Researcher: The target is a DVU3141 family protein from Desulfovibrionaceae, with the sequence MLFNDQVAALPEGSTQYFAESPFGPATIEAGALYLSGLGNECRSARVTQGTMSHRFALCKDEKGAWRFIPSVFESVSR

The starting nanobody, numbered sequentially, is DVQLVESGGGLVQPGGSLRLSCAASESSISGYVMAWYRQGPGEQRELVAVIDYDGETGYADSVKGRFTISRDNAKNMVYLLMSNLRPEDTAVYYCNRFVGGPWGQGTQVTVSS

Modelled complex:
Amino acid sequence: MLFNDQVAALPEGSTQYFAESPFGPATIEAGALYLSGLGNECRSARVTQGTMSHRFALCKDEKGAWRFIPSVFESVSR
Amino acid sequence: DVQLVESGGGLVQPGGSLRLSCAASESSISGYVMAWYRQGPGEQRELVAVIDYDGETGYADSVKGRFTISRDNAKNMVYLLMSNLRPEDTAVYYCNRFVGGPWGQGTQVTVSS
């Protein structure tokens, strides 16, 4: 997905506004590149829209395509 | 902009189950990451479950193994199946896009003996 590739290519610590994204209009802050526990190349990021923000991750699959990883998001604990 | 109407809440005993529905209108949910949030008394709204445009899911640790999010793009619906409910799950539940947008009224879930 073009959005995923664009986010994965951002300089660490940079931000970019996306008028269209899978989250709607939103600002993305690119975080660190890292290896997942399974060894996949990943990028952490934060999406902000208005007063809401959440962390998410993109990870490369076997074919080198960046995928949104729903299981890696900022959780709220009690 | 998308409009969302939550339903299916109610009063349930601990250990019980509920299925929440989210009807979207004005815009299709296809292509979006959708989520369920909840807000307990005196608390901030918190993310509890996420489902992406390909149907992959993620959950907050506090609900993992008990809640299941699903979507039906053809019907423009998102669902939350809640099982083994606990008193701490008491909240108003909202659906929205992952980072939010216009909020609906929500649906109240109360877990009490």
């Amino acid at each position: 997905m073009l959005f995923n590739d664009q986010v994965a290519a951002l300089p660490e610590g940079s931000t970019q506004y996306f008028a269209e994204s899978p989250f709607g209009p939103a600002t993305i802050e690119a975080g660190a590149l890292y290896l997942s526990g399974l060894g996949n190349e990943c990028r952490s990021a934060r999406v902000t829209q208005g007063t809401m923000s959440h962390r998410f991750a993109l990870c490369k699959d076997e074919k080198g395509a960046w995928r949104f990883i729903p299981s890696v998001f900022e959780s709220v604990s009690r | 902009d998308v409009q969302l109407v939550e339903s299916g809440g109610g009063l349930v005993q601990p250990g019980g189950s509920l299925r929440l529905s989210c009807a979207a209108s004005e815009s299709s949910i296809s292509g979006y990451v959708m989520a369920w949030y909840r807000q307990g008394p005196g608390e901030q709204r918190e993310l509890v479950a996420v489902i992406d445009y390909d149907g992959e899911t993620g959950y907050a640790d506090s609900v993992k193994g008990r809640f299941t999010i699903s979507r039906d793009n053809a019907k423009n619906m998102v669902y939350l199946l809640m099982s083994n409910l606990r008193p701490e799950d008491t909240a108003v539940y909202y659906c929205n896009r992952f980072v939010g947008g216009p909020w609906g009224q929500g649906t109240q879930v109360t877990v009490s003996s």

Modeller: All structures and outcomes here are computed, not measured.

Researcher: Would one anticipate the T57H design, altered in CDR2, to bind less well than the starting nanobody?

Modeller: No, comparable binding is anticipated. The binder's Thr57 only grazes the target's Pro70 and Ser71, and histidine just grazes Pro70, so little seems to depend on this side chain. The starting design remains the current lead.

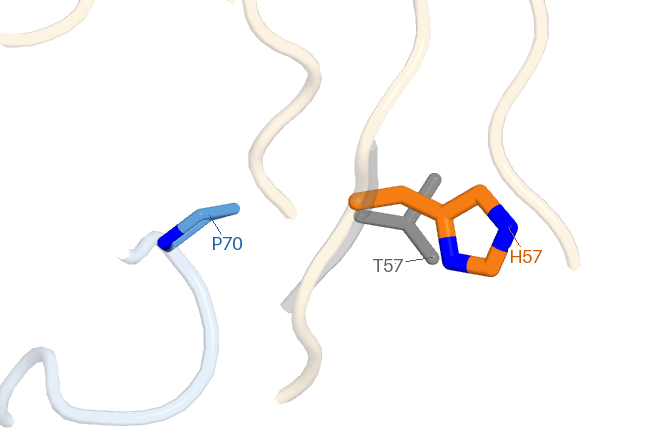
T57H beside the target's Pro70, with the old side chain gray, the new one orange and the target blue. In every panel, a dashed line is a polar contact in that particular model; the text counts only contacts that most of the models share.

Researcher: Do S28T and G31S, together in CDR1, leave affinity intact?

Modeller: Predicted affinity actually increases, and this design becomes the current lead. Binder position 28 has no lasting target contact either way, and position 31 only brushes the target's Pro22. The contacts don't explain the gain, and neither substitution can be credited alone.

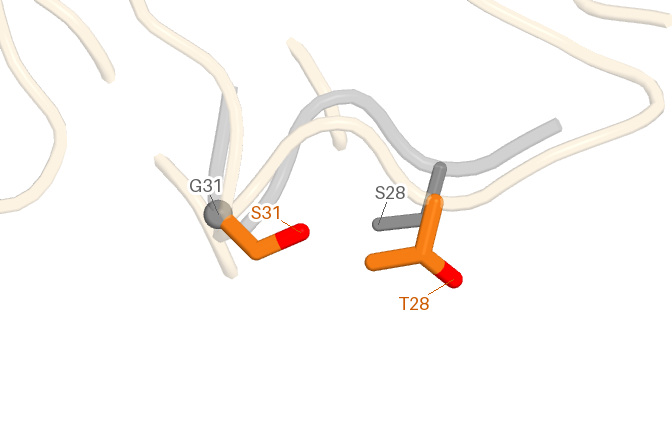
G31S and S28T, with no target residue near enough to draw.

Researcher: Would a design with V50F in CDR2 and R97L in CDR3 bind less well than the current lead?

Modeller: Yes, far less well in the prediction, with no reliable binding pose. The lead's Val50 rests against the target's Phe68, Pro70 and Phe73, and its Arg97 against Phe23 and Gly24. A phenyl ring may crowd the first patch, or leucine may lack arginine's reach to the second, but the effects can't be separated.

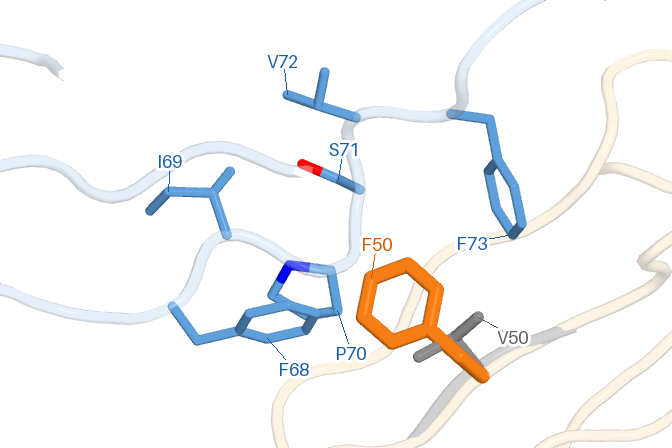
V50F laid onto the earlier design's pose, with target residues Phe68 through Phe73.

Researcher: Would one expect D52S, in CDR2, to weaken binding?

Modeller: No, better binding is expected, and D52S joins the current lead. The binder's Asp52 presses on the target's Phe68, whereas serine hardly reaches it. Removing a carboxylate from beside a nonpolar ring plausibly helps, as may the smaller size.

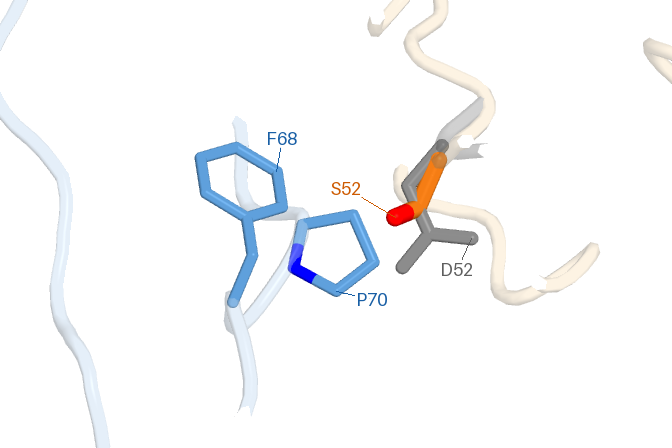
D52S with the target's Phe68 and Pro70.

Researcher: Does G100N, in CDR3, preserve affinity?

Modeller: No, predicted affinity drops. The binder's Gly100 skims the target's Phe23, Gln49 and Met52, while asparagine skims only Gln49. The backbone hydrogen bond from the binder's Phe98 to the target's His54 also disappears. Glycine may permit a loop shape that a side chain disturbs, and it stays.

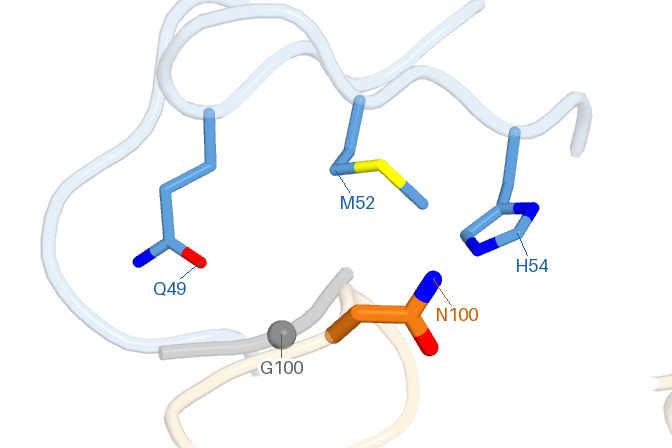
G100N with the target's Gln49, Met52 and His54.

Researcher: Would the S52T design bind less well than the current lead?

Modeller: Yes, it is predicted to bind far less well. Threonine's extra methyl group brings binder position 52 back against the target's Phe68, and the binder's Phe98 loses its contact with that ring. Since aspartate also trails serine, the position seems to need a small residue that leaves Phe68 room.

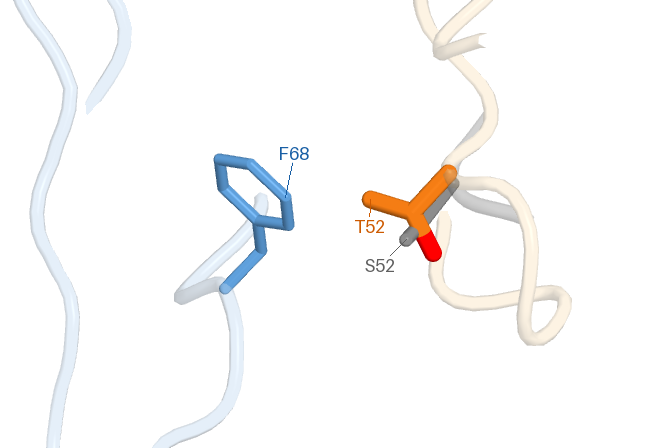
S52T with the target's Phe68.

Researcher: Would one anticipate weaker binding from F98L, in CDR3?

Modeller: Yes, much weaker binding is anticipated. The binder's Phe98 lies against the target's Phe23, Val47, His54 and Phe68. Leucine keeps Phe23 and His54, including the backbone hydrogen bond, but misses the others. The binder's Leu47 and Arg97 lose packing too, and new CDR2 contacts with the target's Asn4 and Phe68 don't compensate. This site probably needs a broad aromatic ring.

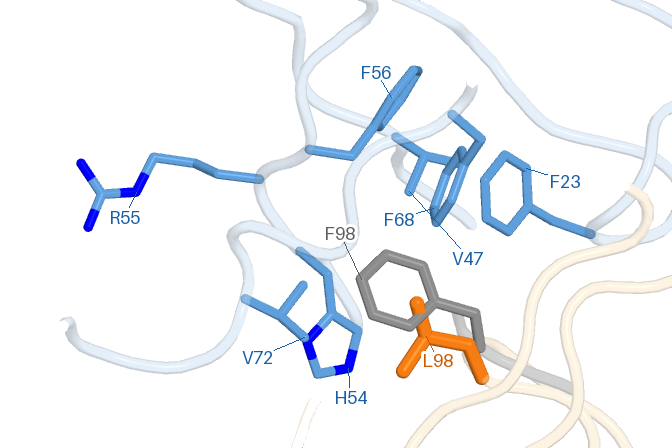
F98L among target residues including Phe23, Val47, His54 and Phe68.

Researcher: Does G100L leave affinity intact?

Modeller: No, computed affinity falls sharply. Where the binder's glycine makes only light contact, leucine packs against the target's Gln49 and forms a backbone hydrogen bond to it. Yet the binder's Phe98 again loses its hydrogen bond to the target's His54. As with asparagine, the side chain may shift the loop.

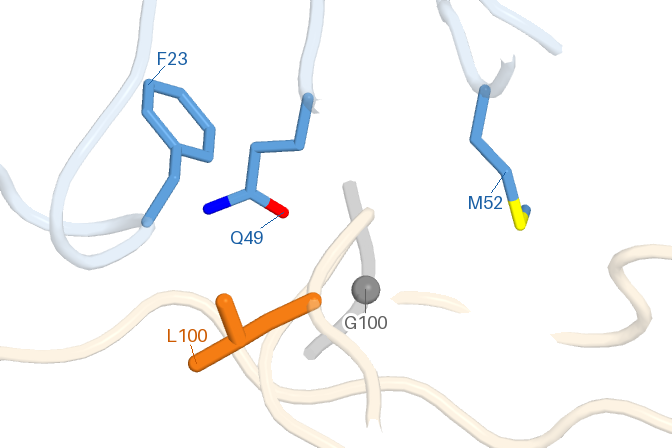
G100L with the target's Phe23, Gln49 and Met52.

Researcher: Would the V99W design, also altered in CDR3, bind less well?

Modeller: Yes, far less well by prediction. The binder's Val99 touches the target's Val47, Thr48, Gln49 and Met52, whereas tryptophan lies on Met52 and His54. The binder's framework residues Tyr37 and Leu47 lose contacts there, including Tyr37's hydrogen bond to His54. The bulky indole appears to displace them, at a cost that added CDR2 contacts don't repay.

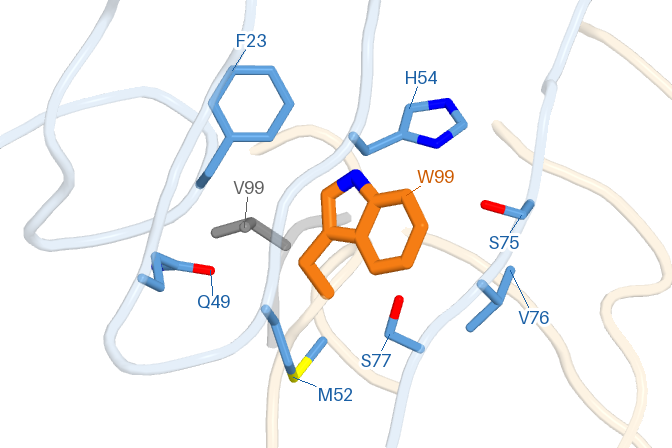
V99W among target residues including Gln49, Met52 and His54.

Researcher: Would one expect V33W in CDR1, combined with V50F, to bind less well than the current lead?

Modeller: Yes, far weaker binding is expected, and no dependable pose emerges. The lead's Val33 makes a backbone-to-backbone hydrogen bond with the target's Pro22 and packs against Phe23 and Phe68, while its Val50 meets Phe68 and Pro70. Large rings may overfill this region, though neither substitution is isolated.

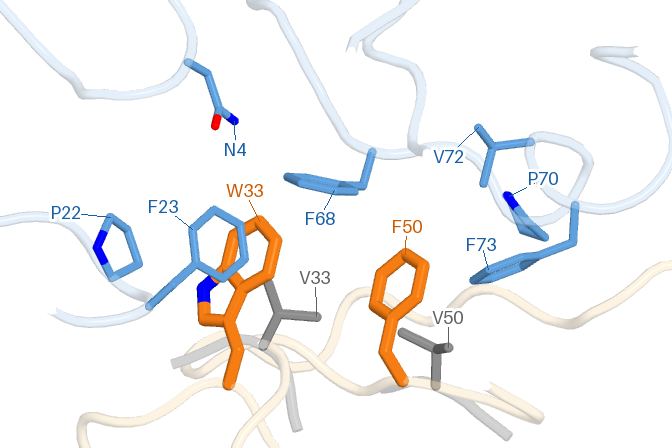
V33W and V50F near target residues including Pro22, Phe23, Phe68 and Pro70.

Researcher: Does affinity hold with Y53V in CDR2 plus G100P?

Modeller: No, predicted affinity drops steeply. The binder's Tyr53 hydrogen-bonds to the target's Asn4 and covers Pro22 and Phe68. Valine, shorter and without a hydroxyl, keeps only Pro22. The binder's Pro100 settles on the target's Met52, while its Tyr37, Leu47 and Arg97 lose packing. The missing tyrosine, the stiffer loop or both could be responsible.

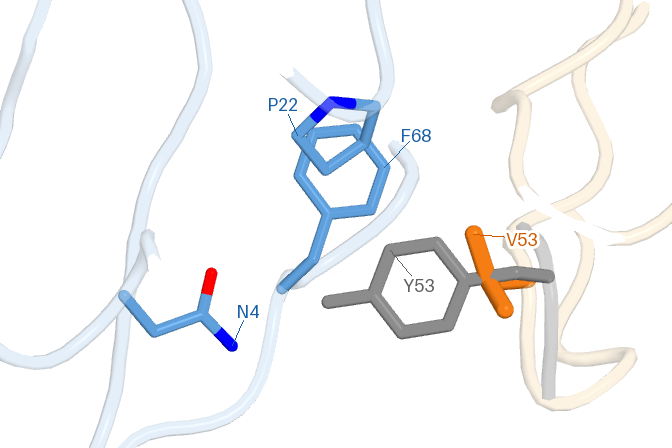
Y53V with the target's Asn4, Pro22 and Phe68.

Researcher: Would the G58S design, altered in CDR2, bind less well?

Modeller: Yes, less well in the model. The binder's Gly58 lightly touches the target's Pro70 and Val72. Serine packs against Pro70 and Ser71 and hydrogen-bonds to the backbone of Val72, while the binder's Ser52 closes on the target's Phe68. The added contacts offer no clear reason for the loss.

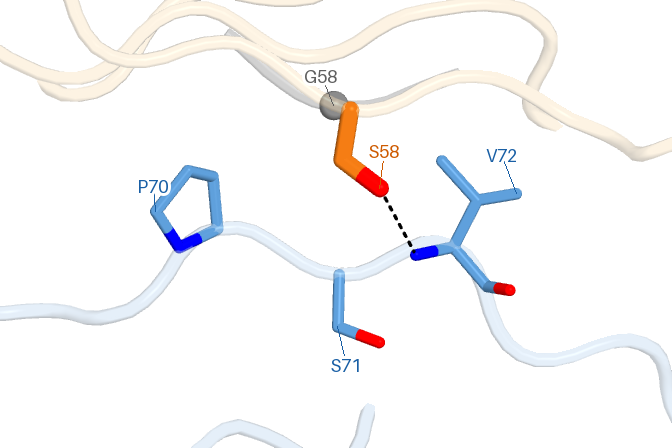
G58S with the target's Pro70, Ser71 and Val72.

Researcher: Would one anticipate the V99G design to bind less well than the current lead?

Modeller: No, one would anticipate better binding, and it becomes the current lead. Glycine gives up valine's packing and merely brushes the target's Val47, Gln49, Met52 and His54. The binder's Phe98 gains contact with the target's Phe56, though it loses its hydrogen bond to His54, so that bond is evidently dispensable. Taken with the tryptophan result, this suggests that less bulk at 99 lets the neighbouring ring settle in.

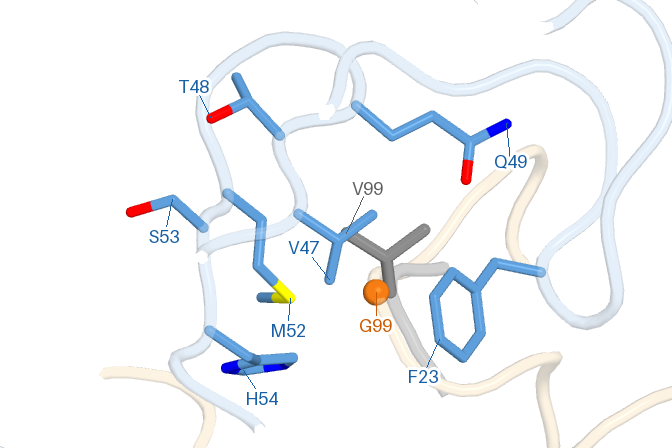
V99G among target residues including Val47, Gln49, Met52 and His54.

Researcher: Does G58V leave the new lead's affinity intact?

Modeller: No, modelled affinity drops. The binder's Gly58 now grazes the target's Pro70, Ser71 and Phe73. Valine packs on Pro70, Ser71 and Val72, but the binder's Val50 loses the target's Phe68. A side chain here may nudge CDR2 out of position.

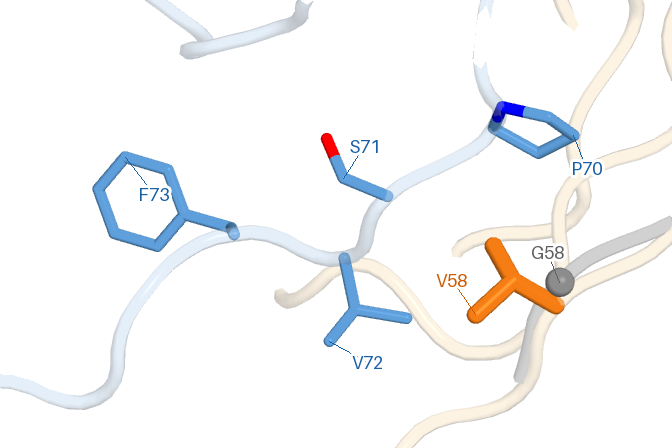
G58V with the target's Pro70, Ser71, Val72 and Phe73.

Researcher: Would the F98I design bind less well?

Modeller: Yes, it is predicted to bind much less well. Isoleucine keeps the target's Phe23 and His54 and picks up Phe73, but lacks phenylalanine's contacts with Val47, Phe56 and Phe68. The binder's Val50, Arg97 and Trp103 also lose contacts. Being hydrophobic is apparently not enough without the ring's size and shape.

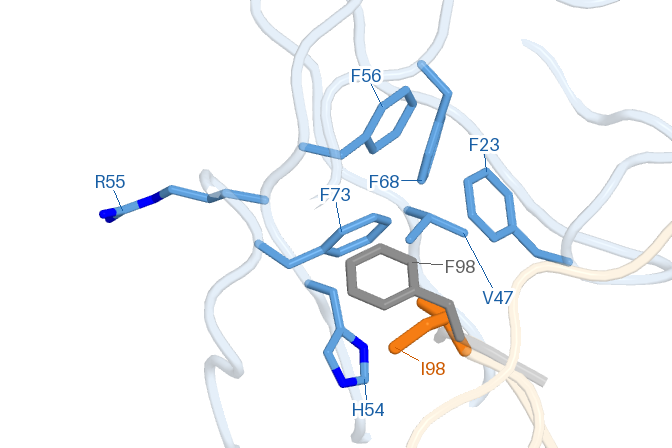
F98I among target residues including Phe23, His54, Phe56 and Phe73.

Researcher: Would one expect F98L to weaken binding now that the lead carries Gly99?

Modeller: Yes, far weaker binding is again expected. Leucine reaches only the target's Phe23 and His54, leaving Val47, Phe56 and Phe68. The binder's Tyr37 loses its hold on His54, and its Val50 parts from Phe68. The ring seems to support the surrounding contacts with either neighbour at 99.

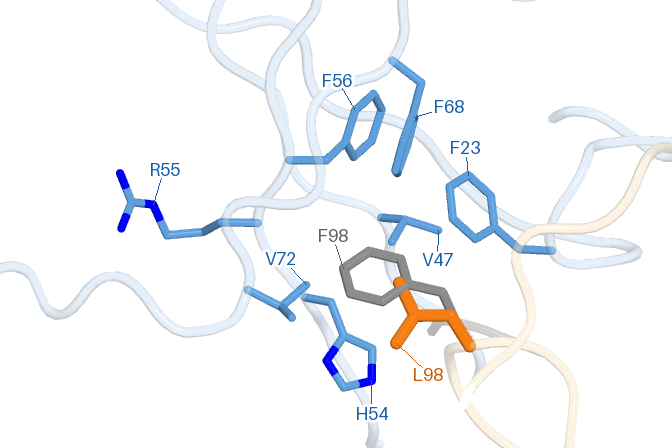
F98L among target residues including Phe23, Val47, His54, Phe56 and Phe68.

Researcher: Does G58D preserve affinity?

Modeller: Yes, predicted affinity is about the same, so the current lead stands. Unlike glycine, aspartate packs on the target's Pro70, Ser71 and Val72 and hydrogen-bonds to Val72's backbone. The binder's Val50 loses the target's Phe68, while its Gly101 gains a backbone hydrogen bond to the target's Gln49. These shifts may cancel out. The Val72 bond alone can't explain the tolerance, since serine makes it too.

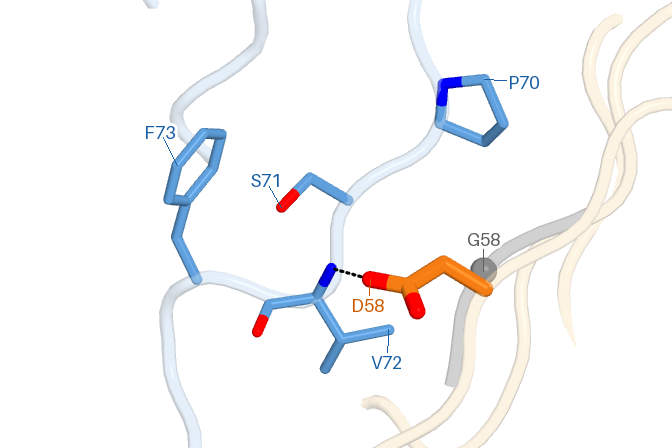
G58D with the target's Pro70, Ser71, Val72 and Phe73.

Researcher: Would the G58L design bind less well than the current lead?

Modeller: Yes, far less well by prediction. Leucine presses on the target's Pro70, Ser71 and Phe73, which glycine only skims, and the binder's Ser52 moves against the target's Phe68. Together with valine, this suggests that nonpolar bulk at 58 disturbs the fit.

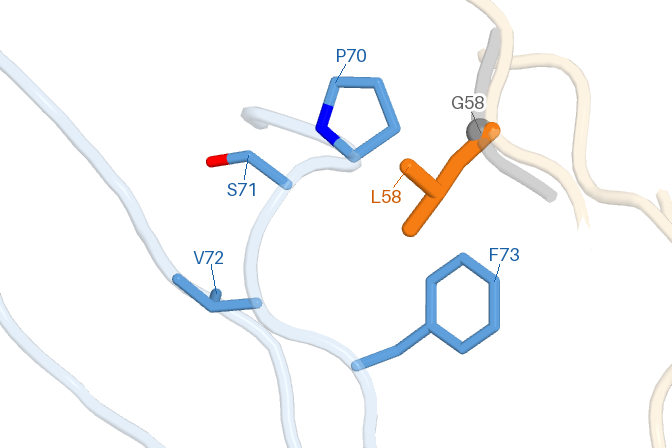
G58L with the target's Pro70, Ser71, Val72 and Phe73.

Researcher: Would one anticipate weaker binding from V33A?

Modeller: Yes, much weaker binding is anticipated, without any convincing pose. Alanine could in principle keep the binder's backbone hydrogen bond to the target's Pro22, so the likely cause is losing valine's packing against the target's Phe23 and Phe68.

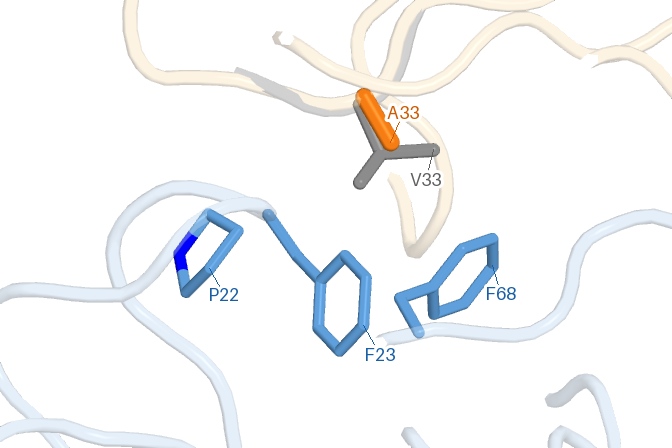
V33A laid onto the earlier design's pose, with the target's Pro22, Phe23 and Phe68.

Researcher: Which design is best overall?

Modeller: The one carrying S28T, G31S, D52S and V99G. It is predicted to bind far better than the start, with a confidently modelled interface. Its sequence is DVQLVESGGGLVQPGGSLRLSCAASESTISSYVMAWYRQGPGEQRELVAVISYDGETGYADSVKGRFTISRDNAKNMVYLLMSNLRPEDTAVYYCNRFGGGPWGQGTQVTVSS

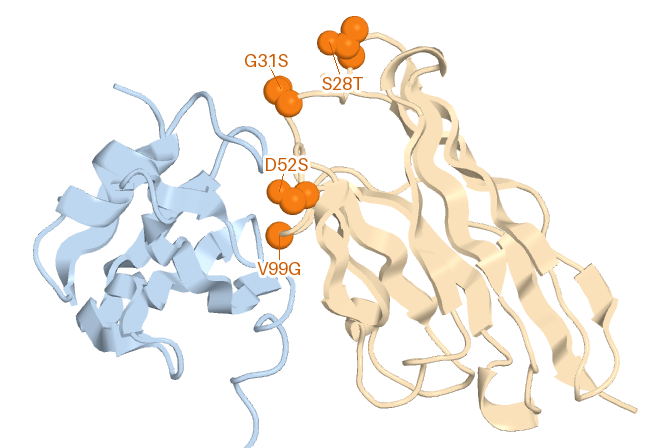
The final complex, with the target pale blue, the binder pale orange and side chains that differ from the start as orange spheres.

Researcher: What does this target want from a binder?

Modeller: The predictions favor close nonpolar packing on its aromatic residues. The binder's Phe98 supplies a ring for the target's Phe23, Val47, His54, Phe56 and Phe68, and its Val33 supplies a compact branched side chain beside Phe23 and Phe68. The binder's Val50 and Leu47 cover the target's Phe73, and its Tyr37 and Trp103 cover Met52.

Polar links join the binder's Tyr37 to the target's His54, Tyr53 to the target's Asn4, and Asp54 to the target's Arg67 through a salt bridge. These binder residues are never substituted singly, so their individual worth is uncertain.

Around this core, the predictions favor small binder residues: serine at 52, glycine at 99 and 100, and glycine or aspartate at 58. They disfavor shrinking Val33, swapping Phe98 for an aliphatic residue, and adding nonpolar bulk at 52, 58, 99 or 100, even where it makes new contacts.